# Reshaping a two-helix minibinder for a hemerythrin-like protein

The target, a hemerythrin-like domain-containing protein from Comamonadaceae: MPSFQPFAVQLIREDHEALATVLGALRNAVERVGRSGQAPDFDELRAMLFYLDEMPARMHHASESELLFPKIRERCPALHPVLDRLEAEHERCDCAVRELAHALTAWEVMGEVHRESFQLLLHAHGTLYLGHMEVEESYVLPVAADYLSPADWRELAEALAHQRNDTDPSMTQGHRALFARIKAHPSLQK

The starting minibinder: MPDFKERYAALYSRFVELREEAIEIARNLKSPEDSARVKELFAEVDRVQQQMMELFREQRAAR

In silico complex, binder last:
């Protein structure tokens, strides 16, 4: 009886909040180095970057590109340029993580002179993720509410929930540990 | 008046152009002027993003 729309929207927002949390922790950790002069925990920074490449980003983007966006394209041609942007940005996110990983290695190996480059690249790529999520939450999802059927919303909700159940348990455990560390250390929060 | 698709495409093209310039400079900082330029470009990227969000609000209000 109740629509699956609120549940699907909640799952999408939760994925976005998790991504924003990790991006904020990365930014704060780098800023703390600038204030304290102490080297960061590079393994922790690497774990945060790895999160951006793995779990929710890949499966979340797949559900959007393979299910949500095609349904909207069929029903709302006015959104095509926005959806084209969002699909291109899914591809750019993969490239962004690789670039950040290389820049992080350069900082770790070649020293502090590379910290500012990493920090500026992190800002550039972080705002890609945040701007992407802003467009989805503030425009695409509200418009989708006008066009998608109850069956469409149920299918999307099931795909998003299924992705969570099928994730490798060892990867899920690692992500829980990461978020627990972020939440326990306010200096890593926005 | 250009339609939504045309206006959005122009803003998005500018957004990508600014962002790509900022990233290229950030990859190989040669001076403090490069860092200042990147930060200036980020500010312009933010302004263009907000223009796109305002365009979305206009489009939605027209419905």
């Amino acid at each position: 009886m109740p629509s699956f729309q609120p549940f699907a929207v909640q799952l999408i927002r939760e994925d976005h909040e998790a991504l924003a949390t990790v991006l904020g922790a990365l930014r704060n950790a780098v800023e703390r180095v600038g204030r304290s002069g102490q080297a960061p925990d590079f393994d922790e920074l690497r774990a945060m970057l790895f999160y951006l490449d793995e779990m929710p980003a890949r499966m979340h983007h797949a559900s959007e590109s393979e299910l949500l966006f095609p349904k909207i394209r069929e029903r709302c041609p006015a959104l095509h340029p926005v959806l084209d942007r969002l699909e291109a940005e899914h591809e750019r996110c993969d490239c962004a993580v690789r670039e950040l990983a290389h820049a992080l290695t350069a900082w770790e190996v070649m020293g502090e002179v590379h910290r500012e480059s990493f920090q500026l690249l992190l800002h550039a790529h972080g705002t890609l993720y945040l701007g992407h999520m802003e467009v989805e939450e503030s425009y695409v999802l509200p418009v989708a509410a006008d066009y998608l059927s109850p069956a469409d919303w149920r299918e999307l909700a099931e795909a998003l929930a299924h992705q969570r159940n099928d994730t490798d348990p060892s990867m899920t455990q690692g992500h829980r540990a990461l978020f627990a560390r972020i939440k326990a250390h306010p200096s890593l929060q926005k | 008046m250009p339609d939504f698709k045309e206006r959005y495409a122009a803003l998005y093209s500018r957004f990508v152009e600014l962002r790509e310039e900022a990233i290229e400079i950030a990859r190989n900082l040669k001076s403090p002027e490069d860092s200042a330029r990147v930060k200036e470009l980020f500010a312009e990227v933010d302004r263009v993003q907000q223009q796109m969000m305002e365009l979305f609000r206009e489009q939605r209000a027209a419905r």

The site ran across the target's helices, mixing nonpolar residues such as Val82, Leu120 and Leu128 with charged ones such as Arg85, Arg92 and Glu116. Below, residues numbered up to 63 belong to the binder, and higher numbers to the target.

All structures and binding outcomes here were computed, and none was measured. Each trial was compared with the parent sequence, meaning the best design up to that point.

## Trial 1: Y12F, I23V, L29F, F56V

With Y12F, I23V, L29F and F56V, predicted engagement with the target faded sharply. Before, Tyr12 hydrogen-bonded to target Arg92, Ile23 met Ala124 and His125, loop residue Leu29 lay against Leu120, and Phe56 covered Val82, Val135 and Tyr139. The variant could not be placed reliably, so contacts could not identify a culprit. It was dropped.

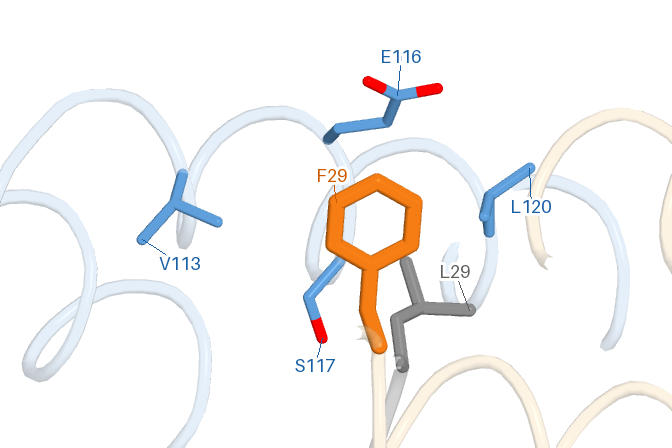
L29F near target Glu116, Ser117 and Leu120, with the old side chain gray, the new one orange and target residues blue. The close-ups each come from a single predicted structure, whose polar contacts are dashed; some don't hold up in repeat predictions, and the text doesn't count them.

## Trial 2: Q59V

Per the model, binding after Q59V moved upward. Gln59, late in helix 2, had only grazed target Tyr139, and valine made no lasting contact, so any benefit was presumably indirect. Elsewhere, binder Glu20 gained a salt bridge to Arg92 and Met53 reached Tyr139, while other contacts lapsed. This became the parent sequence.

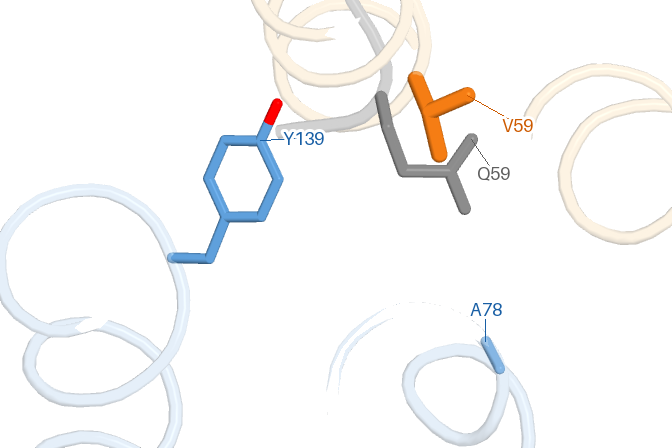
Q59V with target Ala78 and Tyr139.

## Trial 3: R63A

The R63A mutant was expected to bind much as the parent sequence did. Neither side chain held on to the target from the binder's final position, so there was apparently little to lose. Arg63 stayed.

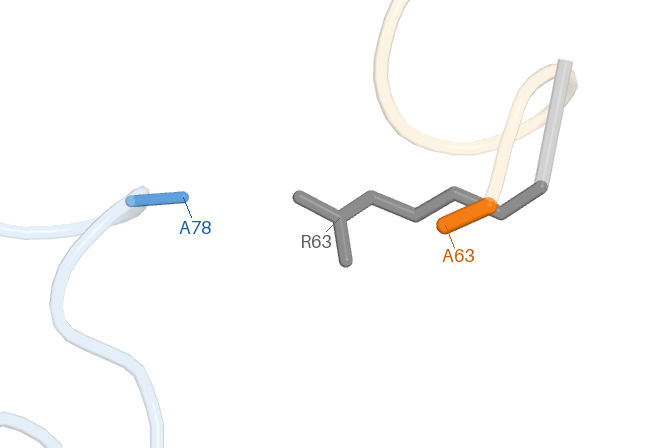
R63A with target Ala78.

## Trial 4: F15W, R19Y, I23V, S35T

In a word, the prediction for F15W, R19Y, I23V and S35T was "better". On helix 1, Trp15 reached target Leu128, whereas phenylalanine had only brushed Arg85 and Glu89. Arg19 had sat near the like-charged target Arg92; Tyr19 instead rested against Arg92, Ala124 and Leu128 and hydrogen-bonded to His125. Val23 kept His125 but lost Ala124, and Thr35 added packing to serine's hydrogen bond with Glu116.

Less repulsion and more aromatic packing plausibly helped, though no replacement was tested alone. All four were carried forward.

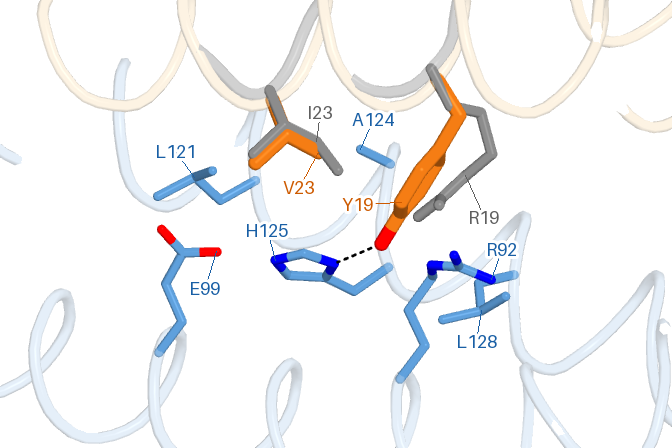
R19Y and I23V with target Arg92, Ala124, His125 and Leu128.

## Trial 5: Y19R, F42A

The modelled engagement of the Y19R and F42A variant fell steeply, and no dependable pose emerged. Arginine brought positive charge back to the position facing target Arg92, while alanine removed the helix 2 ring that had covered Leu120, His123 and Ala124. Either could have hurt, and neither was kept.

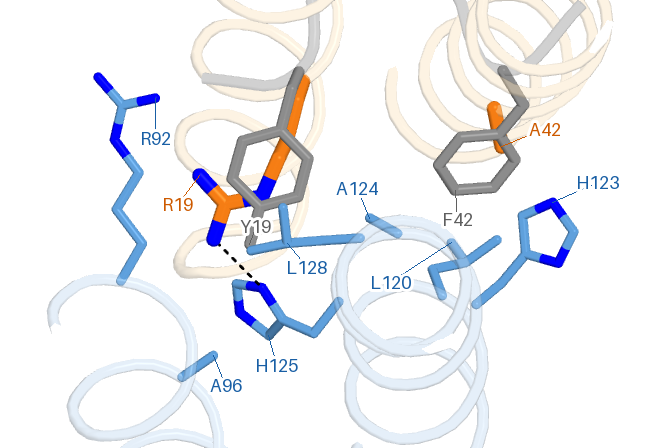
Y19R and F42A with target Arg92, Leu120, His123 and Ala124.

## Trial 6: Y19I, F42H

After Y19I and F42H, computed binding moved far downward. Of tyrosine's target partners, Ile19 retained only Leu128, and the more polar His42 held His123 but not Leu120 or Ala124. This suggested that the patch around Ala124 needed large, mostly nonpolar rings. The parent sequence stood.

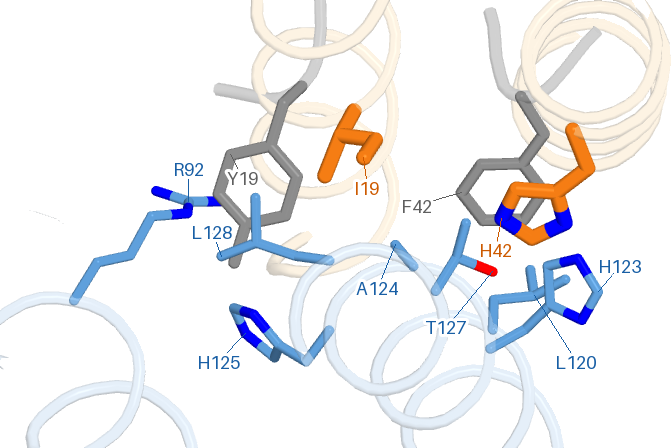
Y19I and F42H with target Leu120, His123, Ala124 and Leu128.

## Trial 7: F56A

The F56A mutant was predicted to bind about as avidly as the parent sequence. Phe56, on helix 2, had touched target Leu79 and Tyr139, and alanine still reached Tyr139. The ring seemed dispensable, but the replacement was not adopted.

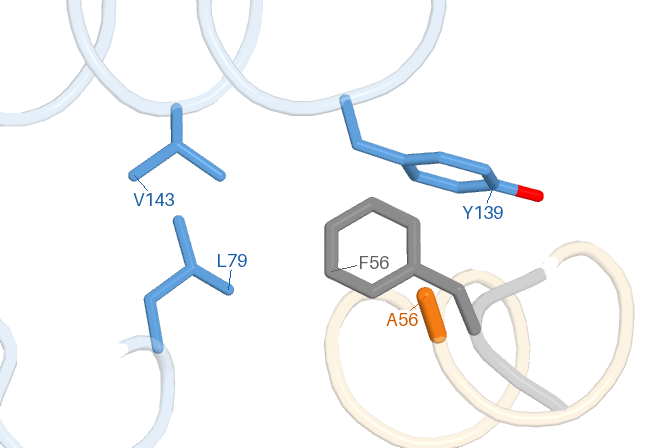
F56A with target Leu79 and Tyr139.

## Trial 8: F56L, R63M

One word summed up the forecast for F56L with R63M: better. Leu56 kept target Tyr139, and Met63 settled against Tyr147, which arginine had only skimmed. Binder Arg60 gained packing with Tyr139 and Val143, while Met53 lost Tyr139. Flexible nonpolar side chains may have suited these tyrosines, and the pair entered the parent sequence together.

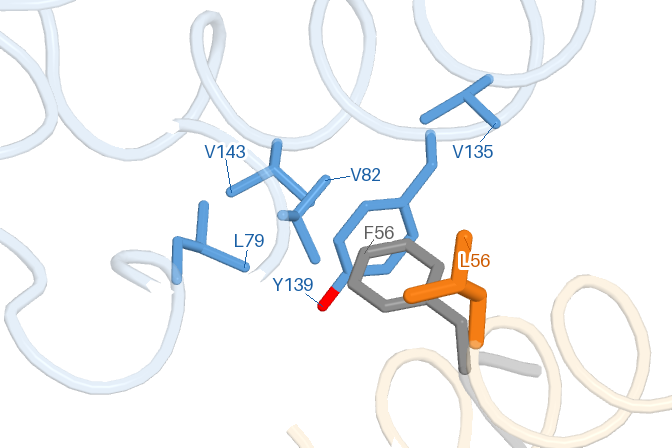
F56L with target Leu79, Val135 and Tyr139.

## Trial 9: M52I, R60A

With M52I and R60A, predicted engagement remained steady. On helix 2, Ile52 loosened methionine's contact with target Arg85. Ala60 kept Tyr139 but gave up Pro142, Val143 and the salt bridge to Asp146. Those contacts may have been worth little, or were offset as binder Leu56 reached Val135. Neither replacement was retained.

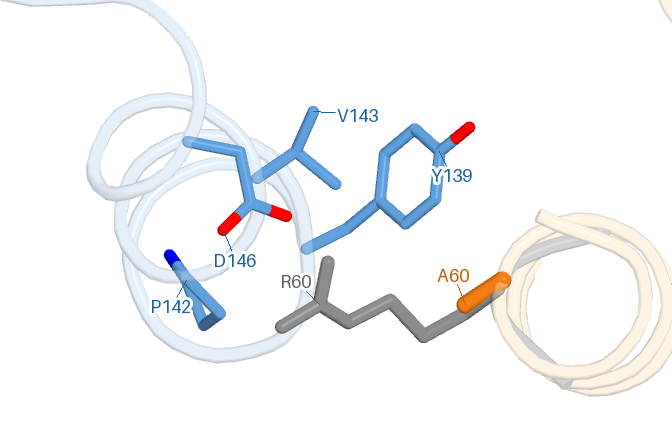
R60A with target Tyr139, Pro142, Val143 and Asp146.

## Trial 10: E20Q

Per the model, binding after E20Q moved neither up nor down. Neutralizing this helix 1 residue reduced its salt bridge with target Arg92 to a glancing touch. Surface ion pairs compete with water, which could explain the indifference. Glu20 stayed.

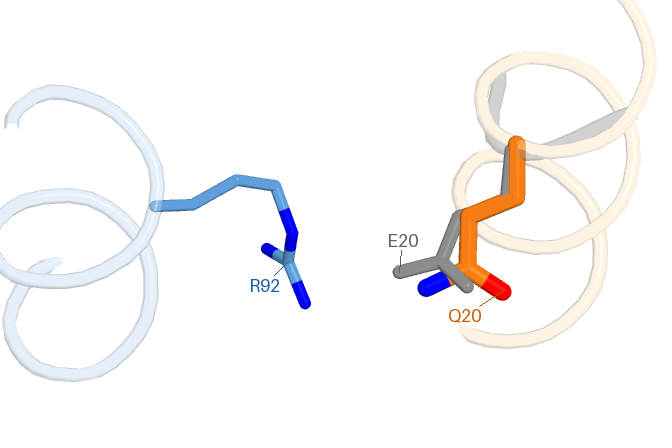
E20Q with target Arg92.

## Trial 11: T35I

The T35I mutant was expected to bind about as well as the parent sequence. Early in helix 2, threonine's hydrogen bond and packing with target Glu116 gave way to nonpolar contact with Leu120. It looked like an even trade, and Thr35 remained.

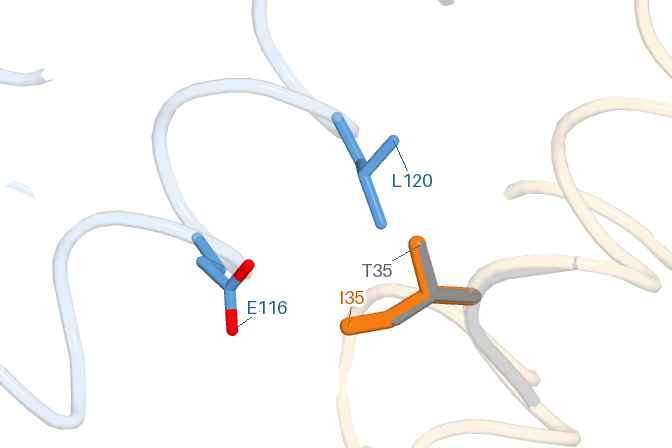
T35I with target Glu116 and Leu120.

## Trial 12: Y8E, Q49G

The computed verdict on Y8E and Q49G was, in a word, neutral. On helix 1, Glu8 kept target Pro81, lost Val82 and exchanged tyrosine's hydrogen bond to Arg85 for a salt bridge. On helix 2, Gly49 shed glutamine's hydrogen bonds to Arg85 and Glu134. The new ion pair may have compensated, but the parent sequence stood.

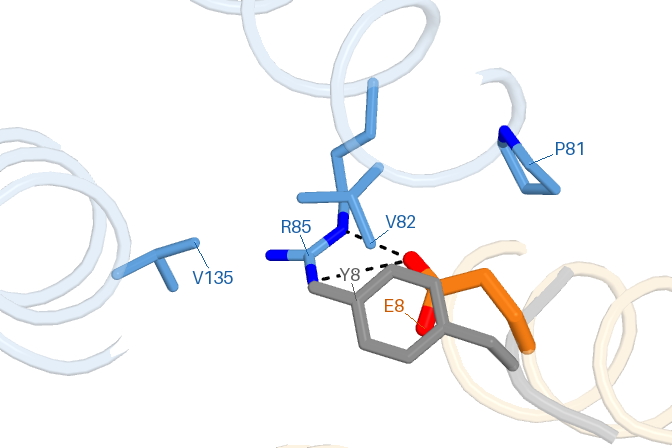
Y8E with target Pro81, Val82 and Arg85.

## Trial 13: Y8H, V38A

For Y8H with V38A, modelled engagement held level. His8 still lay against target Val82 and Arg85, without Pro81 or the hydrogen bond. On helix 2, Ala38 scarcely reached valine's partner, Leu120. Both positions apparently tolerated smaller side chains, though neither replacement was kept.

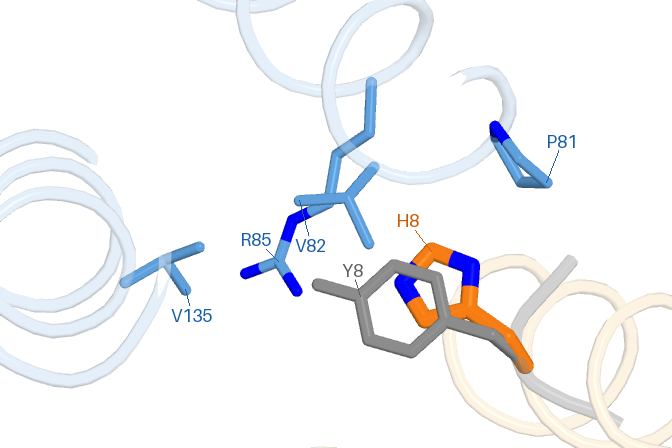
Y8H with target Pro81, Val82 and Arg85.

## Trial 14: K5F, Y8I, Y19N, T35S

After K5F, Y8I, Y19N and T35S, predicted binding moved downward, and the pose shifted. Phe5 left lysine's partners Pro77 and Pro81 for target Cys76, Leu79 and Tyr139, and Ile8 also moved to Tyr139. Asn19 kept only Leu128, while Ser35 still hydrogen-bonded to Glu116. The new nonpolar residues may have drawn helix 1 aside as its hold at position 19 loosened. The variant was discarded.

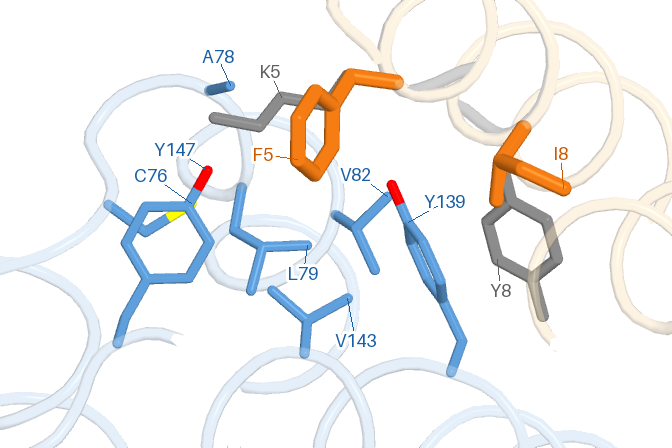
K5F and Y8I with target Cys76, Ala78, Leu79 and Tyr139, the old binder overlaid on the new pose.

## Trial 15: K39L

The K39L mutant was predicted to bind much like the parent sequence. Lys39, on helix 2, had no consistent partner, and leucine merely brushed target Leu120, probably burying too little surface to matter. Lys39 stayed.

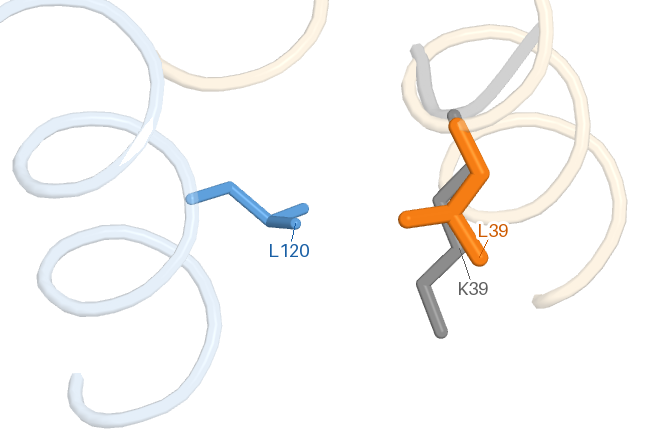
K39L with target Leu120.

## Trial 16: W15Y, V45M, L56F, V59Q

"Neutral" summed up the prediction for W15Y, V45M, L56F and V59Q. Tyr15 largely lost tryptophan's contact with target Leu128. On helix 2, the longer Met45 closed in on Thr127, Phe56 added Val82 and Val135, and position 59 stayed marginal. Gains and losses may have cancelled, and none of the four was carried forward.

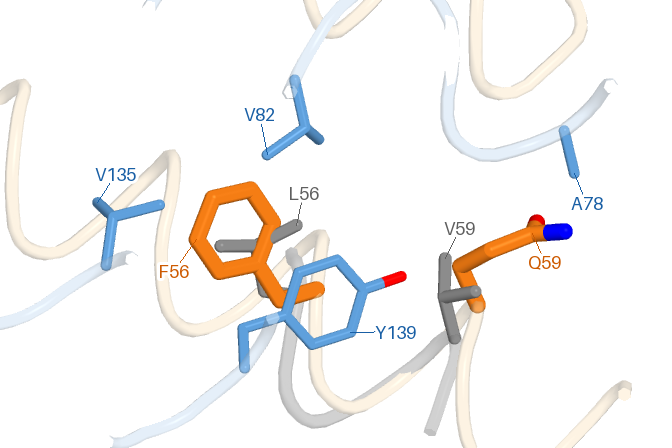
L56F and V59Q with target Ala78, Val82, Val135 and Tyr139.

## Trial 17: K5R

The K5R variant's computed engagement was essentially unchanged. Near the start of helix 1, arginine preserved lysine's charge, its hydrogen bond to the backbone of target Pro77 and its contact with Pro81, losing only Ala78. Lys5 remained.

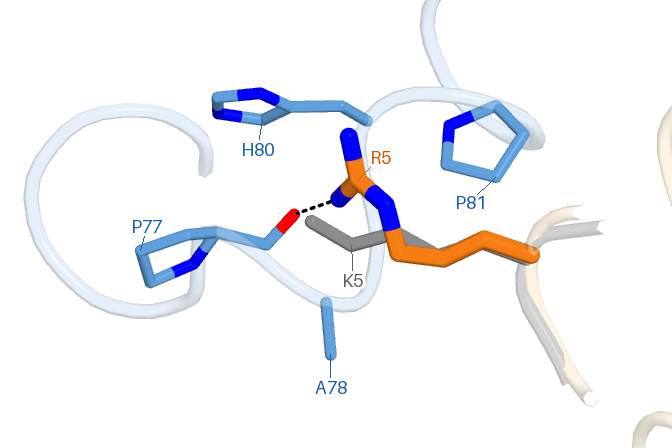
K5R with target Pro77, Ala78 and Pro81.

## Trial 18: Y8F

According to the model, binding after Y8F neither rose nor fell. Phenylalanine lost the hydrogen bond to target Arg85 but still covered Pro81, Val82 and Arg85, implying that the hydroxyl added little. Tyr8 stayed.

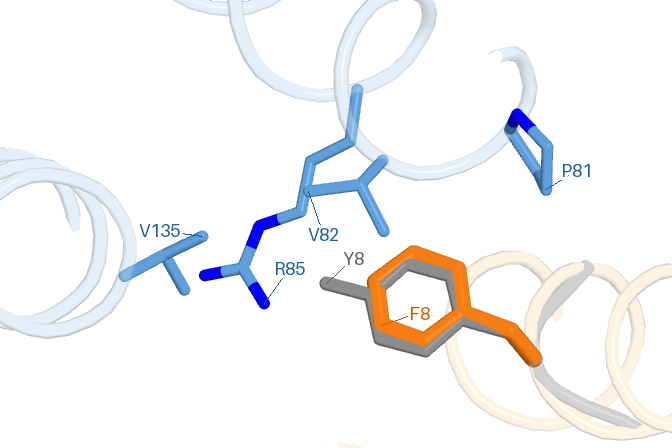
Y8F with target Pro81, Val82 and Arg85.

## The final design

The best design came from trial 8 and carried F15W, R19Y, I23V, S35T, F56L, Q59V and R63M. It was predicted to bind far better than the start, with a confidently modelled interface.

Its sequence: MPDFKERYAALYSRWVELYEEAVEIARNLKSPEDTARVKELFAEVDRVQQQMMELLREVRAAM

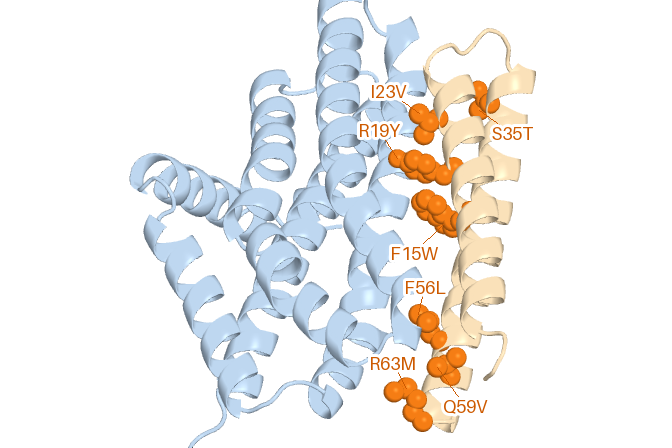
The final complex, with the target pale blue, the binder pale orange and side chains that differ from the start as orange spheres.

## What this target wants

The predictions favored large aromatic side chains over the target stretch from Leu120 to Leu128. Binder Tyr19 and Phe42 appeared to carry the interface, with the tyrosine also packing against Arg92 and hydrogen-bonding to His125. Every variant that replaced Tyr19 fared worse, and far worse when Phe42 went too, although neither was changed alone. Trp15, Val23, Leu29 and Thr35 surrounded this core. At the far end, the predictions favored valine at 59 and the nonpolar pair Leu56 and Met63 against target Tyr139 and Tyr147, though position 56 accepted several sizes.

The salt bridges from binder Glu20 and Arg60 and the hydrogen bonds from Tyr8, Thr35 and Gln49 looked expendable. The combinations to avoid, by these predictions, were those that stripped the central rings, returned a positive charge beside target Arg92, or paired nonpolar residues at 5 and 8 with a small polar one at 19. Changing positions 12, 23, 29 and 56 together was also strongly disfavored, for reasons that remained unresolved.